The starting design is a 93-residue minibinder that sits against the cell division ATP-binding protein FtsE from Bacteroidota, mainly through its first and third helices.

Target sequence: MDEALIRYKNVYINQQELGVLEDVNLELNKGEFVYLIGKVGSGKTSLLKTIYGELDIQSGEAEVLGYNMTNIKRKHIPELRRRLGIVFQDFQLLTDRTVHANLSFVLRATGWTNKATIKARIEEVLDQVGMTGKGYKMPNELSGGEQQRIVIARAILNRPDIILADEPTGNLDTETGRKIVELLKSICATGSAIMMTTHNLHLLSEYPGVVYRFENHHIKEVTHEYSRMERSQNETEKGEKTTVTPQETAE

Starting binder sequence: GRDELIDQSMLNLYKFAKEKKRILANAYDDRVDEIEEEGGDDADEQIAELYKAFKKADEAIYQEFRRILRKIGEIFGFSEDSYNFLDDFYIYL

Co-folded model of the target and the binder:
Amino acid sequence: MDEALIRYKNVYINQQELGVLEDVNLELNKGEFVYLIGKVGSGKTSLLKTIYGELDIQSGEAEVLGYNMTNIKRKHIPELRRRLGIVFQDFQLLTDRTVHANLSFVLRATGWTNKATIKARIEEVLDQVGMTGKGYKMPNELSGGEQQRIVIARAILNRPDIILADEPTGNLDTETGRKIVELLKSICATGSAIMMTTHNLHLLSEYPGVVYRFENHHIKEVTHEYSRMERSQNETEKGEKTTVTPQETAE
Amino acid sequence: GRDELIDQSMLNLYKFAKEKKRILANAYDDRVDEIEEEGGDDADEQIAELYKAFKKADEAIYQEFRRILRKIGEIFGFSEDSYNFLDDFYIYL
Repeated sequence: MDEALIRYKNVYINQQELGVLEDVNLELNKGEFVYLIGKVGSGKTSLLKTIYGELDIQSGEAEVLGYNMTNIKRKHIPELRRRLGIVFQDFQLLTDRTVHANLSFVLRATGWTNKATIKARIEEVLDQVGMTGKGYKMPNELSGGEQQRIVIARAILNRPDIILADEPTGNLDTETGRKIVELLKSICATGSAIMMTTHNLHLLSEYPGVVYRFENHHIKEVTHEYSRMERSQNETEKGEKTTVTPQETAE
Repeated sequence: GRDELIDQSMLNLYKFAKEKKRILANAYDDRVDEIEEEGGDDADEQIAELYKAFKKADEAIYQEFRRILRKIGEIFGFSEDSYNFLDDFYIYL
């Protein structure tokens, strides 16, 4: 009776023959924004791989979008993946064509055939990510933040139920990263649940969500640790602007 | 134009790989269903061996895809970012 889109209970995640995560318990519910935090190599990417069926789950109870991931048929994995939007840290745009052509390629590769419908969807998604009328631009004409907005547009083209975002702000300065998280929050509010990995703990305090910490081969929900941290980190960042304020030149 | 030729080459590659993966997945799923329906004491062992064969074949499809992608990229001058996107997009197959 819950609207859980992902439900893992007592799940063990192995890669090849090595234990990566033990006794995993987590949920992603409709409309939720979930943060995954932890050191590089702590298993965050491996968890994401189990969600889109690249890394198999052999034990525990694991449900993603109604599929039992412990015995999902291989013929259903493409159907599962079509309901996911994926933003990987290393994903880049096709540099030899425009923004519009990048998005058109993805729609065509995922089964869209009607040119008018494709055009309308691209315009809609560009509006949604704040890139209205910029479909003509080449990737090298975009700032890093603008490129990331297009990567997010690409991830939402097929109206996914869940967006999986691996370090979506990892290559952005703090201010640009905040705007990207704001965009992801607005997308979350209008449809897709979001699961996002990050090392930028400032985001957690400023943009609240459910928080899971990866540590010592385990995952623990630590949401409460960051509710108060949000206020404290905002004040700390303004306190660092206090060092800017004493250094601020005359207006 | 040139952009459409590149796009059609990549779409054809994805279609080809997708069909190979679909045939392999269906064959594997069907064989697992047959083994489970028969219910023999060695069903788990049979499925484990079948899975090894499936993973090997699935990896071979991916390696063929990568080889063809690199050839297309050499012809059209793909950047490394473009290779990475197209390689990562394979996940949807």

The binder's Met10, Leu11, Tyr14, Phe85, Leu86 and Phe89 cover a hydrophobic patch formed by target Leu94, Phe105, Val106 and Ala109, with binder acids meeting target Arg97 and Arg108 at its rim. Binder Ile91 and Tyr92 rest on target Arg81 and Ile86, while binder Ala25, Tyr28, Asp29 and Phe54 surround target Arg74.

All structures and outcomes here come from computation, not from measurement. Each round tests one or two replacements against the reference, the best design up to that point.

## Round 1: Asp88

Where does Asp88 to Leu land relative to the reference? It is predicted to be on par. In the third helix, the aspartate lies against target Phe91, whereas leucine only grazes target Ile86 and Arg154. The added hydrophobic surface appears to find little to cover.

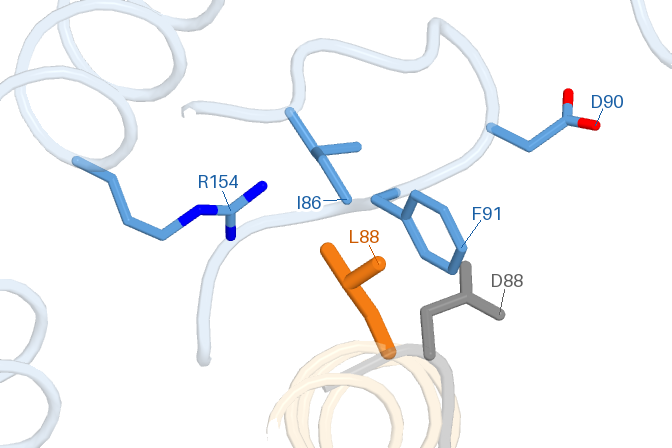
Asp88 to Leu, with the old side chain gray, the new one orange, and target Ile86, Asp90, Phe91 and Arg154 blue. Each close-up shows one of several predicted models, with close polar atoms joined by dashes; the text goes by what most predictions agree on, which may be fewer bonds.

## Round 2: Glu4 and Phe78

Is a variant combining Glu4 to Gln and Phe78 to Asn likely to gain or lose affinity? It is predicted to lose affinity. The first helix gives up Glu4's salt bridge to target Arg108. In a binder loop, Asn78 hydrogen-bonds to target Asp96, which phenylalanine hardly reaches, but binder Ser82 loses its bond to the backbone of target Thr95. Neither replacement can be blamed alone.

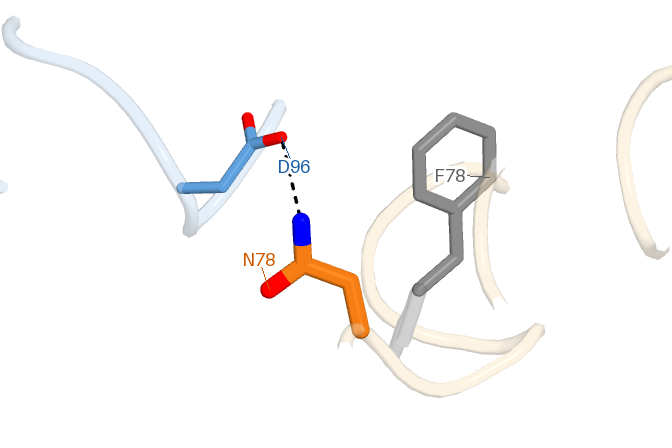
Phe78 to Asn beside target Asp96.

## Round 3: Ile91

Would Ile91 to Thr help or hurt the interaction? It hurts, according to the prediction. Near the end of the third helix, isoleucine nestles against target Tyr52, Arg81 and Ile86. Threonine keeps only the backbone hydrogen bond to Arg81, which suggests that it is too small and polar to fill this site.

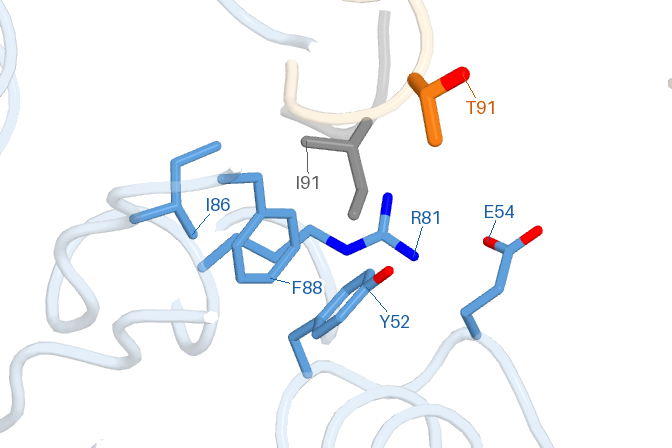
Ile91 to Thr among target Tyr52, Glu54, Arg81, Ile86 and Phe88.

## Round 4: Glu4

Does Glu4 to Asn make the design bind more tightly than the reference? No, it is predicted to bind about as tightly. The salt bridge to target Arg108 disappears with nothing in its place. It seems dispensable, perhaps because binder Asp7 pairs with the same arginine.

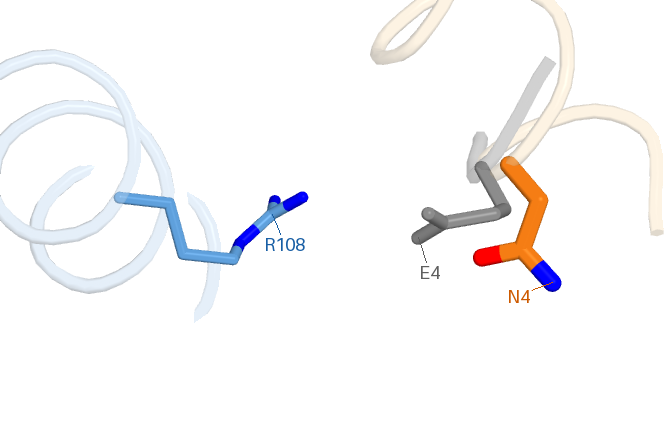
Glu4 to Asn near target Arg108.

## Round 5: Asp81 and Phe89

Where does Asp81 to Gln together with Phe89 to Ile land? Its predicted rank is above the reference, and both third-helix replacements are carried forward. Position 81 shifts from target Gln92 to Thr95, and position 89 trades target Val106 for Phe105 while keeping Ala109. Binder Tyr14, Tyr51 and Phe85 also gain packing. The surfaces may fit together better, though the two effects cannot be separated.

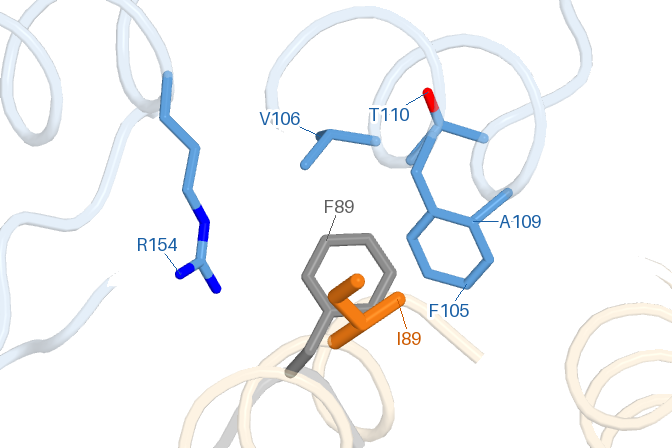
Phe89 to Ile near target Phe105, Val106 and Ala109.

## Round 6: Tyr28

Is Tyr28 to Gln likely to raise or lower affinity? A large drop is predicted. Glutamine still touches target Arg74 from the first helix, but binder Phe54 loses that arginine, and binder Tyr51 loses its hydrogen bond and packing with target Asp56. The aromatic ring probably helps seat these second-helix residues against the target.

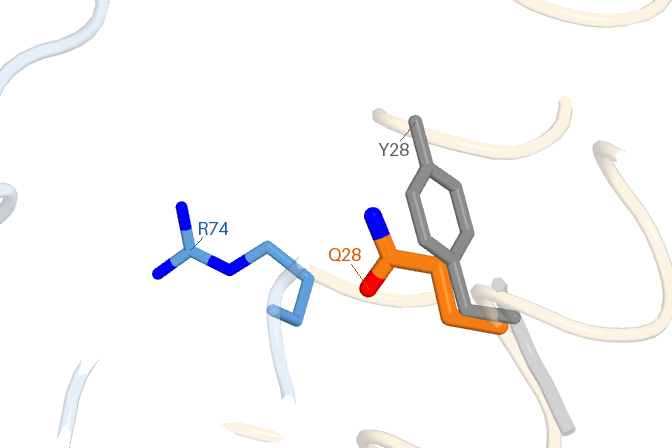
Tyr28 to Gln beside target Arg74.

## Round 7: Asp88

Would Asp88 to Ser help or hurt? It helps predicted binding and joins the reference. The aspartate by now lies against target Phe88; serine instead touches target Phe91 and hydrogen-bonds to target Arg154. Since leucine also removes the charge without a gain, albeit in an earlier design, the small hydroxyl side chain is the likelier explanation.

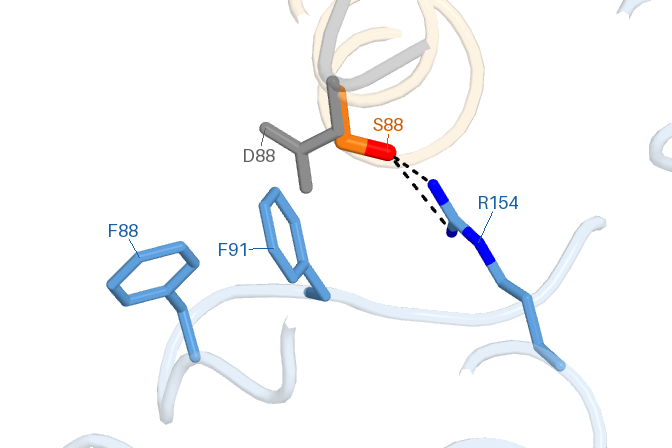
Asp88 to Ser with target Phe88, Phe91 and Arg154.

## Round 8: Leu86

Does the Leu86 to Tyr variant bind more tightly than the reference? Yes, in the prediction, and it becomes the new reference. Both side chains reach from the third helix to target Leu94 and Phe105, though a broad ring may cover them better. New salt bridges elsewhere could also contribute, linking binder Asp3 to target Arg97 and binder Lys55 to target Asp56.

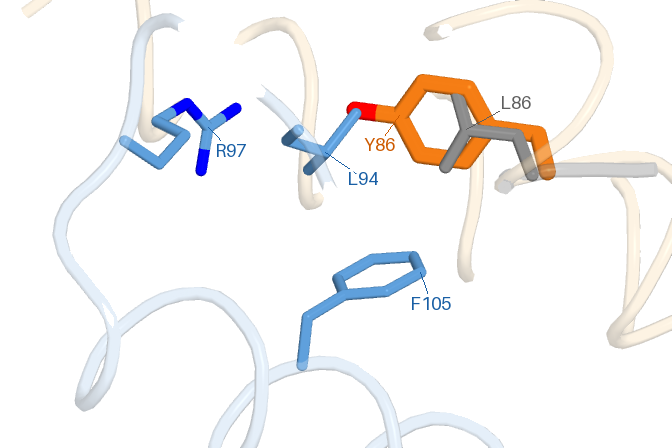
Leu86 to Tyr with target Leu94, Arg97 and Phe105.

## Round 9: Leu11

Where does Leu11 to Phe stand against the reference? The two are computed to be about level. Either residue touches target Phe105, Arg108 and Ala109 from the first helix, so leucine seems to supply enough hydrophobic bulk. Added hydrogen bonds elsewhere bring no clear benefit.

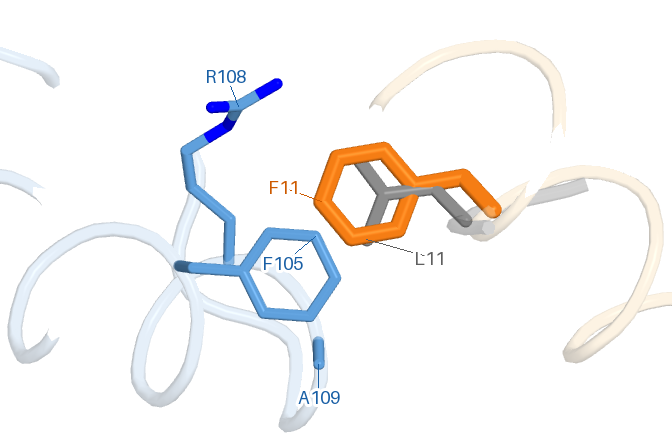
Leu11 to Phe facing target Phe105, Arg108 and Ala109.

## Round 10: Asp41

Is the Asp41 to Glu variant likely to gain or lose affinity? Likely neither; predicted affinity holds. This loop position makes no lasting contact with the target in either form, and its charge is unchanged.

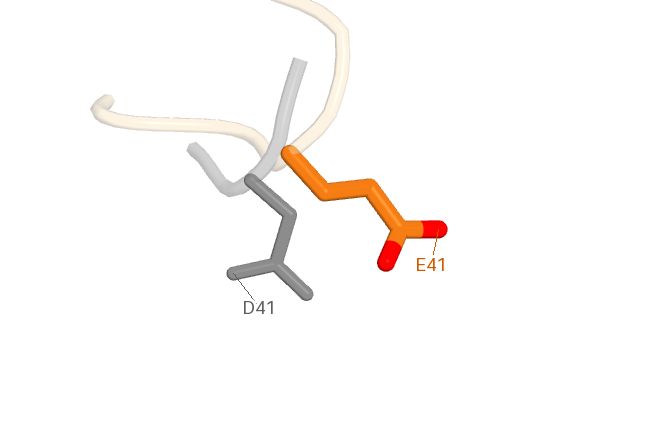
Asp41 to Glu, with no target residue near enough to show.

## Round 11: Asp3

Would Asp3 to Glu help or hurt? Neither, really, in the prediction. At the start of the first helix, both acids lie against target Arg97 and form a salt bridge with it. A backbone hydrogen bond to that arginine is lost, but the charge pairing apparently tolerates either length.

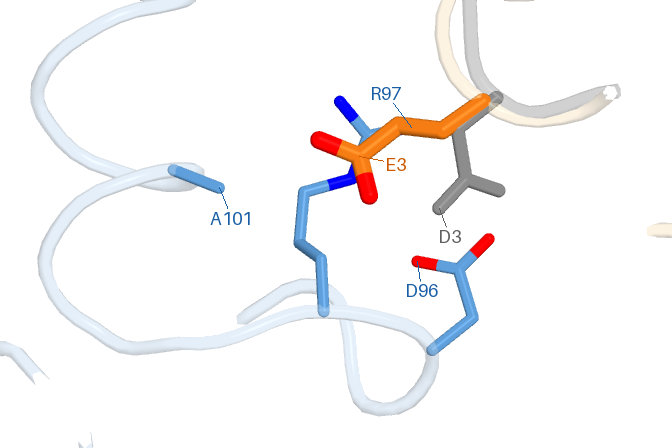
Asp3 to Glu near target Asp96, Arg97 and Ala101.

## Round 12: Glu4 and Tyr51

Does pairing Glu4 to Lys with Tyr51 to Phe tighten binding? No, modelled binding stays about the same. Glu4 has no persistent target contact in this reference, and lysine makes none. In the second helix, Phe51 stays against target Asp56 without tyrosine's hydrogen bond, suggesting that the hydroxyl is not essential.

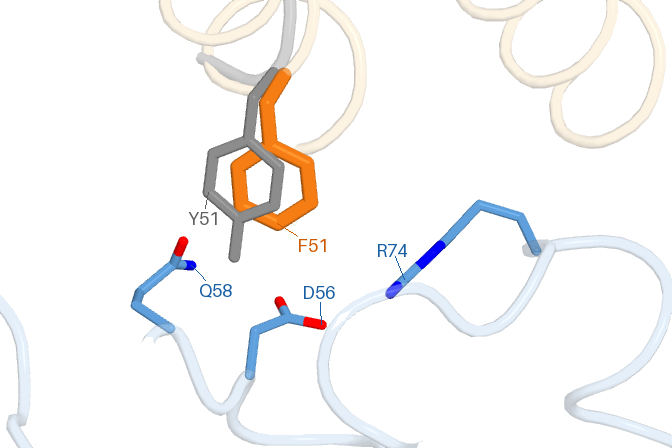
Tyr51 to Phe with target Asp56, Gln58 and Arg74.

## Round 13: Asp29

Where does Asp29 to Gln land relative to the reference? It is predicted to be on par. Glutamine keeps the first helix in touch with target Lys73 but drops aspartate's hydrogen bonds to the backbone of target Arg74 and Lys75. The salt bridges from binder Asp33 and Lys55 also vanish. The contacts do not explain why this costs so little.

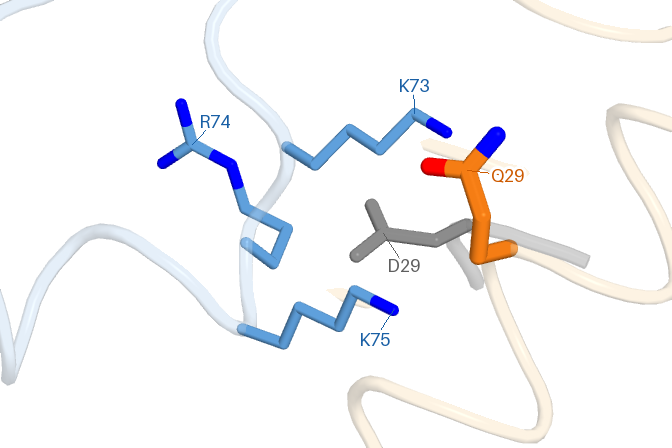
Asp29 to Gln beside target Lys73, Arg74 and Lys75.

## Round 14: Ala25

Is Ala25 to Tyr likely to raise or lower affinity? Affinity is expected to hold. This first-helix alanine touches target Arg74, and tyrosine extends to target Lys75 and Pro78 as well. Any benefit may be offset as binder Lys21 nears the similarly charged target Arg81 and binder Lys55 loses its salt bridge.

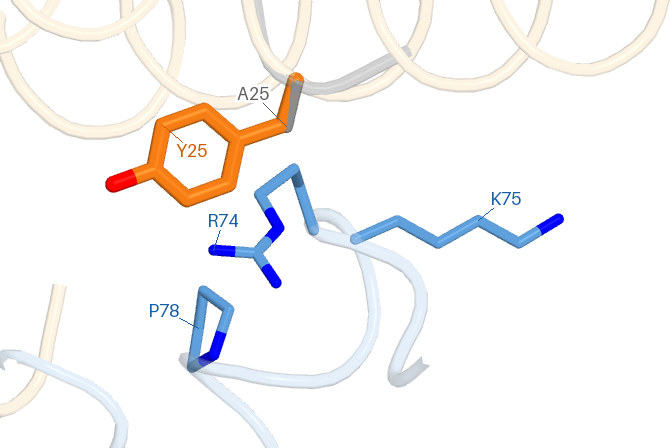
Ala25 to Tyr with target Arg74, Lys75 and Pro78.

## Round 15: Ala25

Would Ala25 to Ser help or hurt? The prediction says neither. Serine touches target Arg74 as alanine does, and binder Lys55 again loses its salt bridge without clear cost. Position 25 appears to accept both small and large side chains.

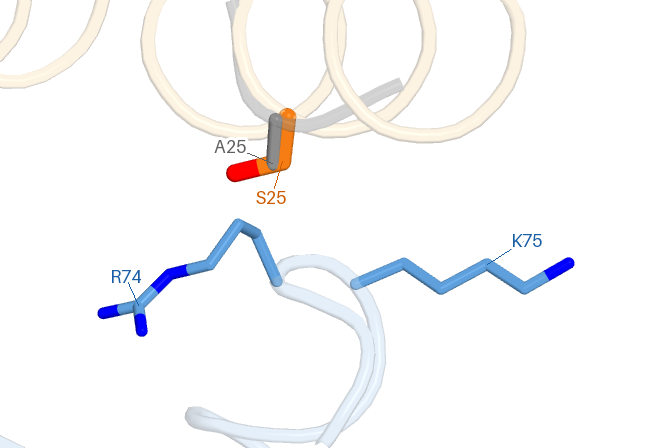
Ala25 to Ser beside target Arg74 and Lys75.

## The resulting design

The best design is the round 8 variant, which carries Asp81 to Gln, Leu86 to Tyr, Asp88 to Ser and Phe89 to Ile. It ranks far above the start, and its interface is predicted with confidence.

Final binder sequence: GRDELIDQSMLNLYKFAKEKKRILANAYDDRVDEIEEEGGDDADEQIAELYKAFKKADEAIYQEFRRILRKIGEIFGFSEQSYNFYDSIYIYL

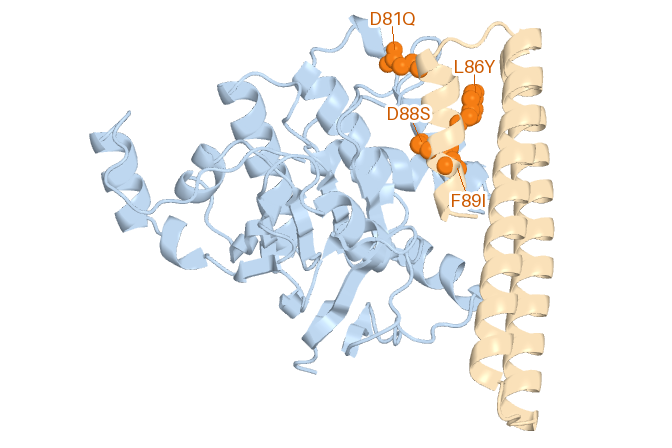
The final complex, with the target pale blue, the binder pale orange, and side chains that differ from the start as orange spheres.

## What this target wants

The predictions favor hydrophobic cover over target Phe105 and its neighbors, supplied by binder Met10, Leu11, Tyr14, Phe85, Tyr86 and Ile89. Tyrosine ranks above leucine at 86, while Ile89 is supported only in combination with Gln81. Around this patch, the favored binder has a small hydroxyl side chain at 88 for target Arg154, and acids at 3 and 7 for target Arg97, with Asp7 also reaching target Arg108.

They also favor a hydrophobic isoleucine at binder position 91, against target Tyr52, Arg81 and Ile86, and an aromatic tyrosine at binder position 28, beside target Arg74. Binder positions 3, 11, 25, 29, 41 and 51 tolerate the replacements tried, so extra contacts alone are a poor guide to improvement. The predictions argue against combining Gln4 with Asn78 in the binder, and against smaller polar replacements such as threonine at 91 and, above all, glutamine at 28.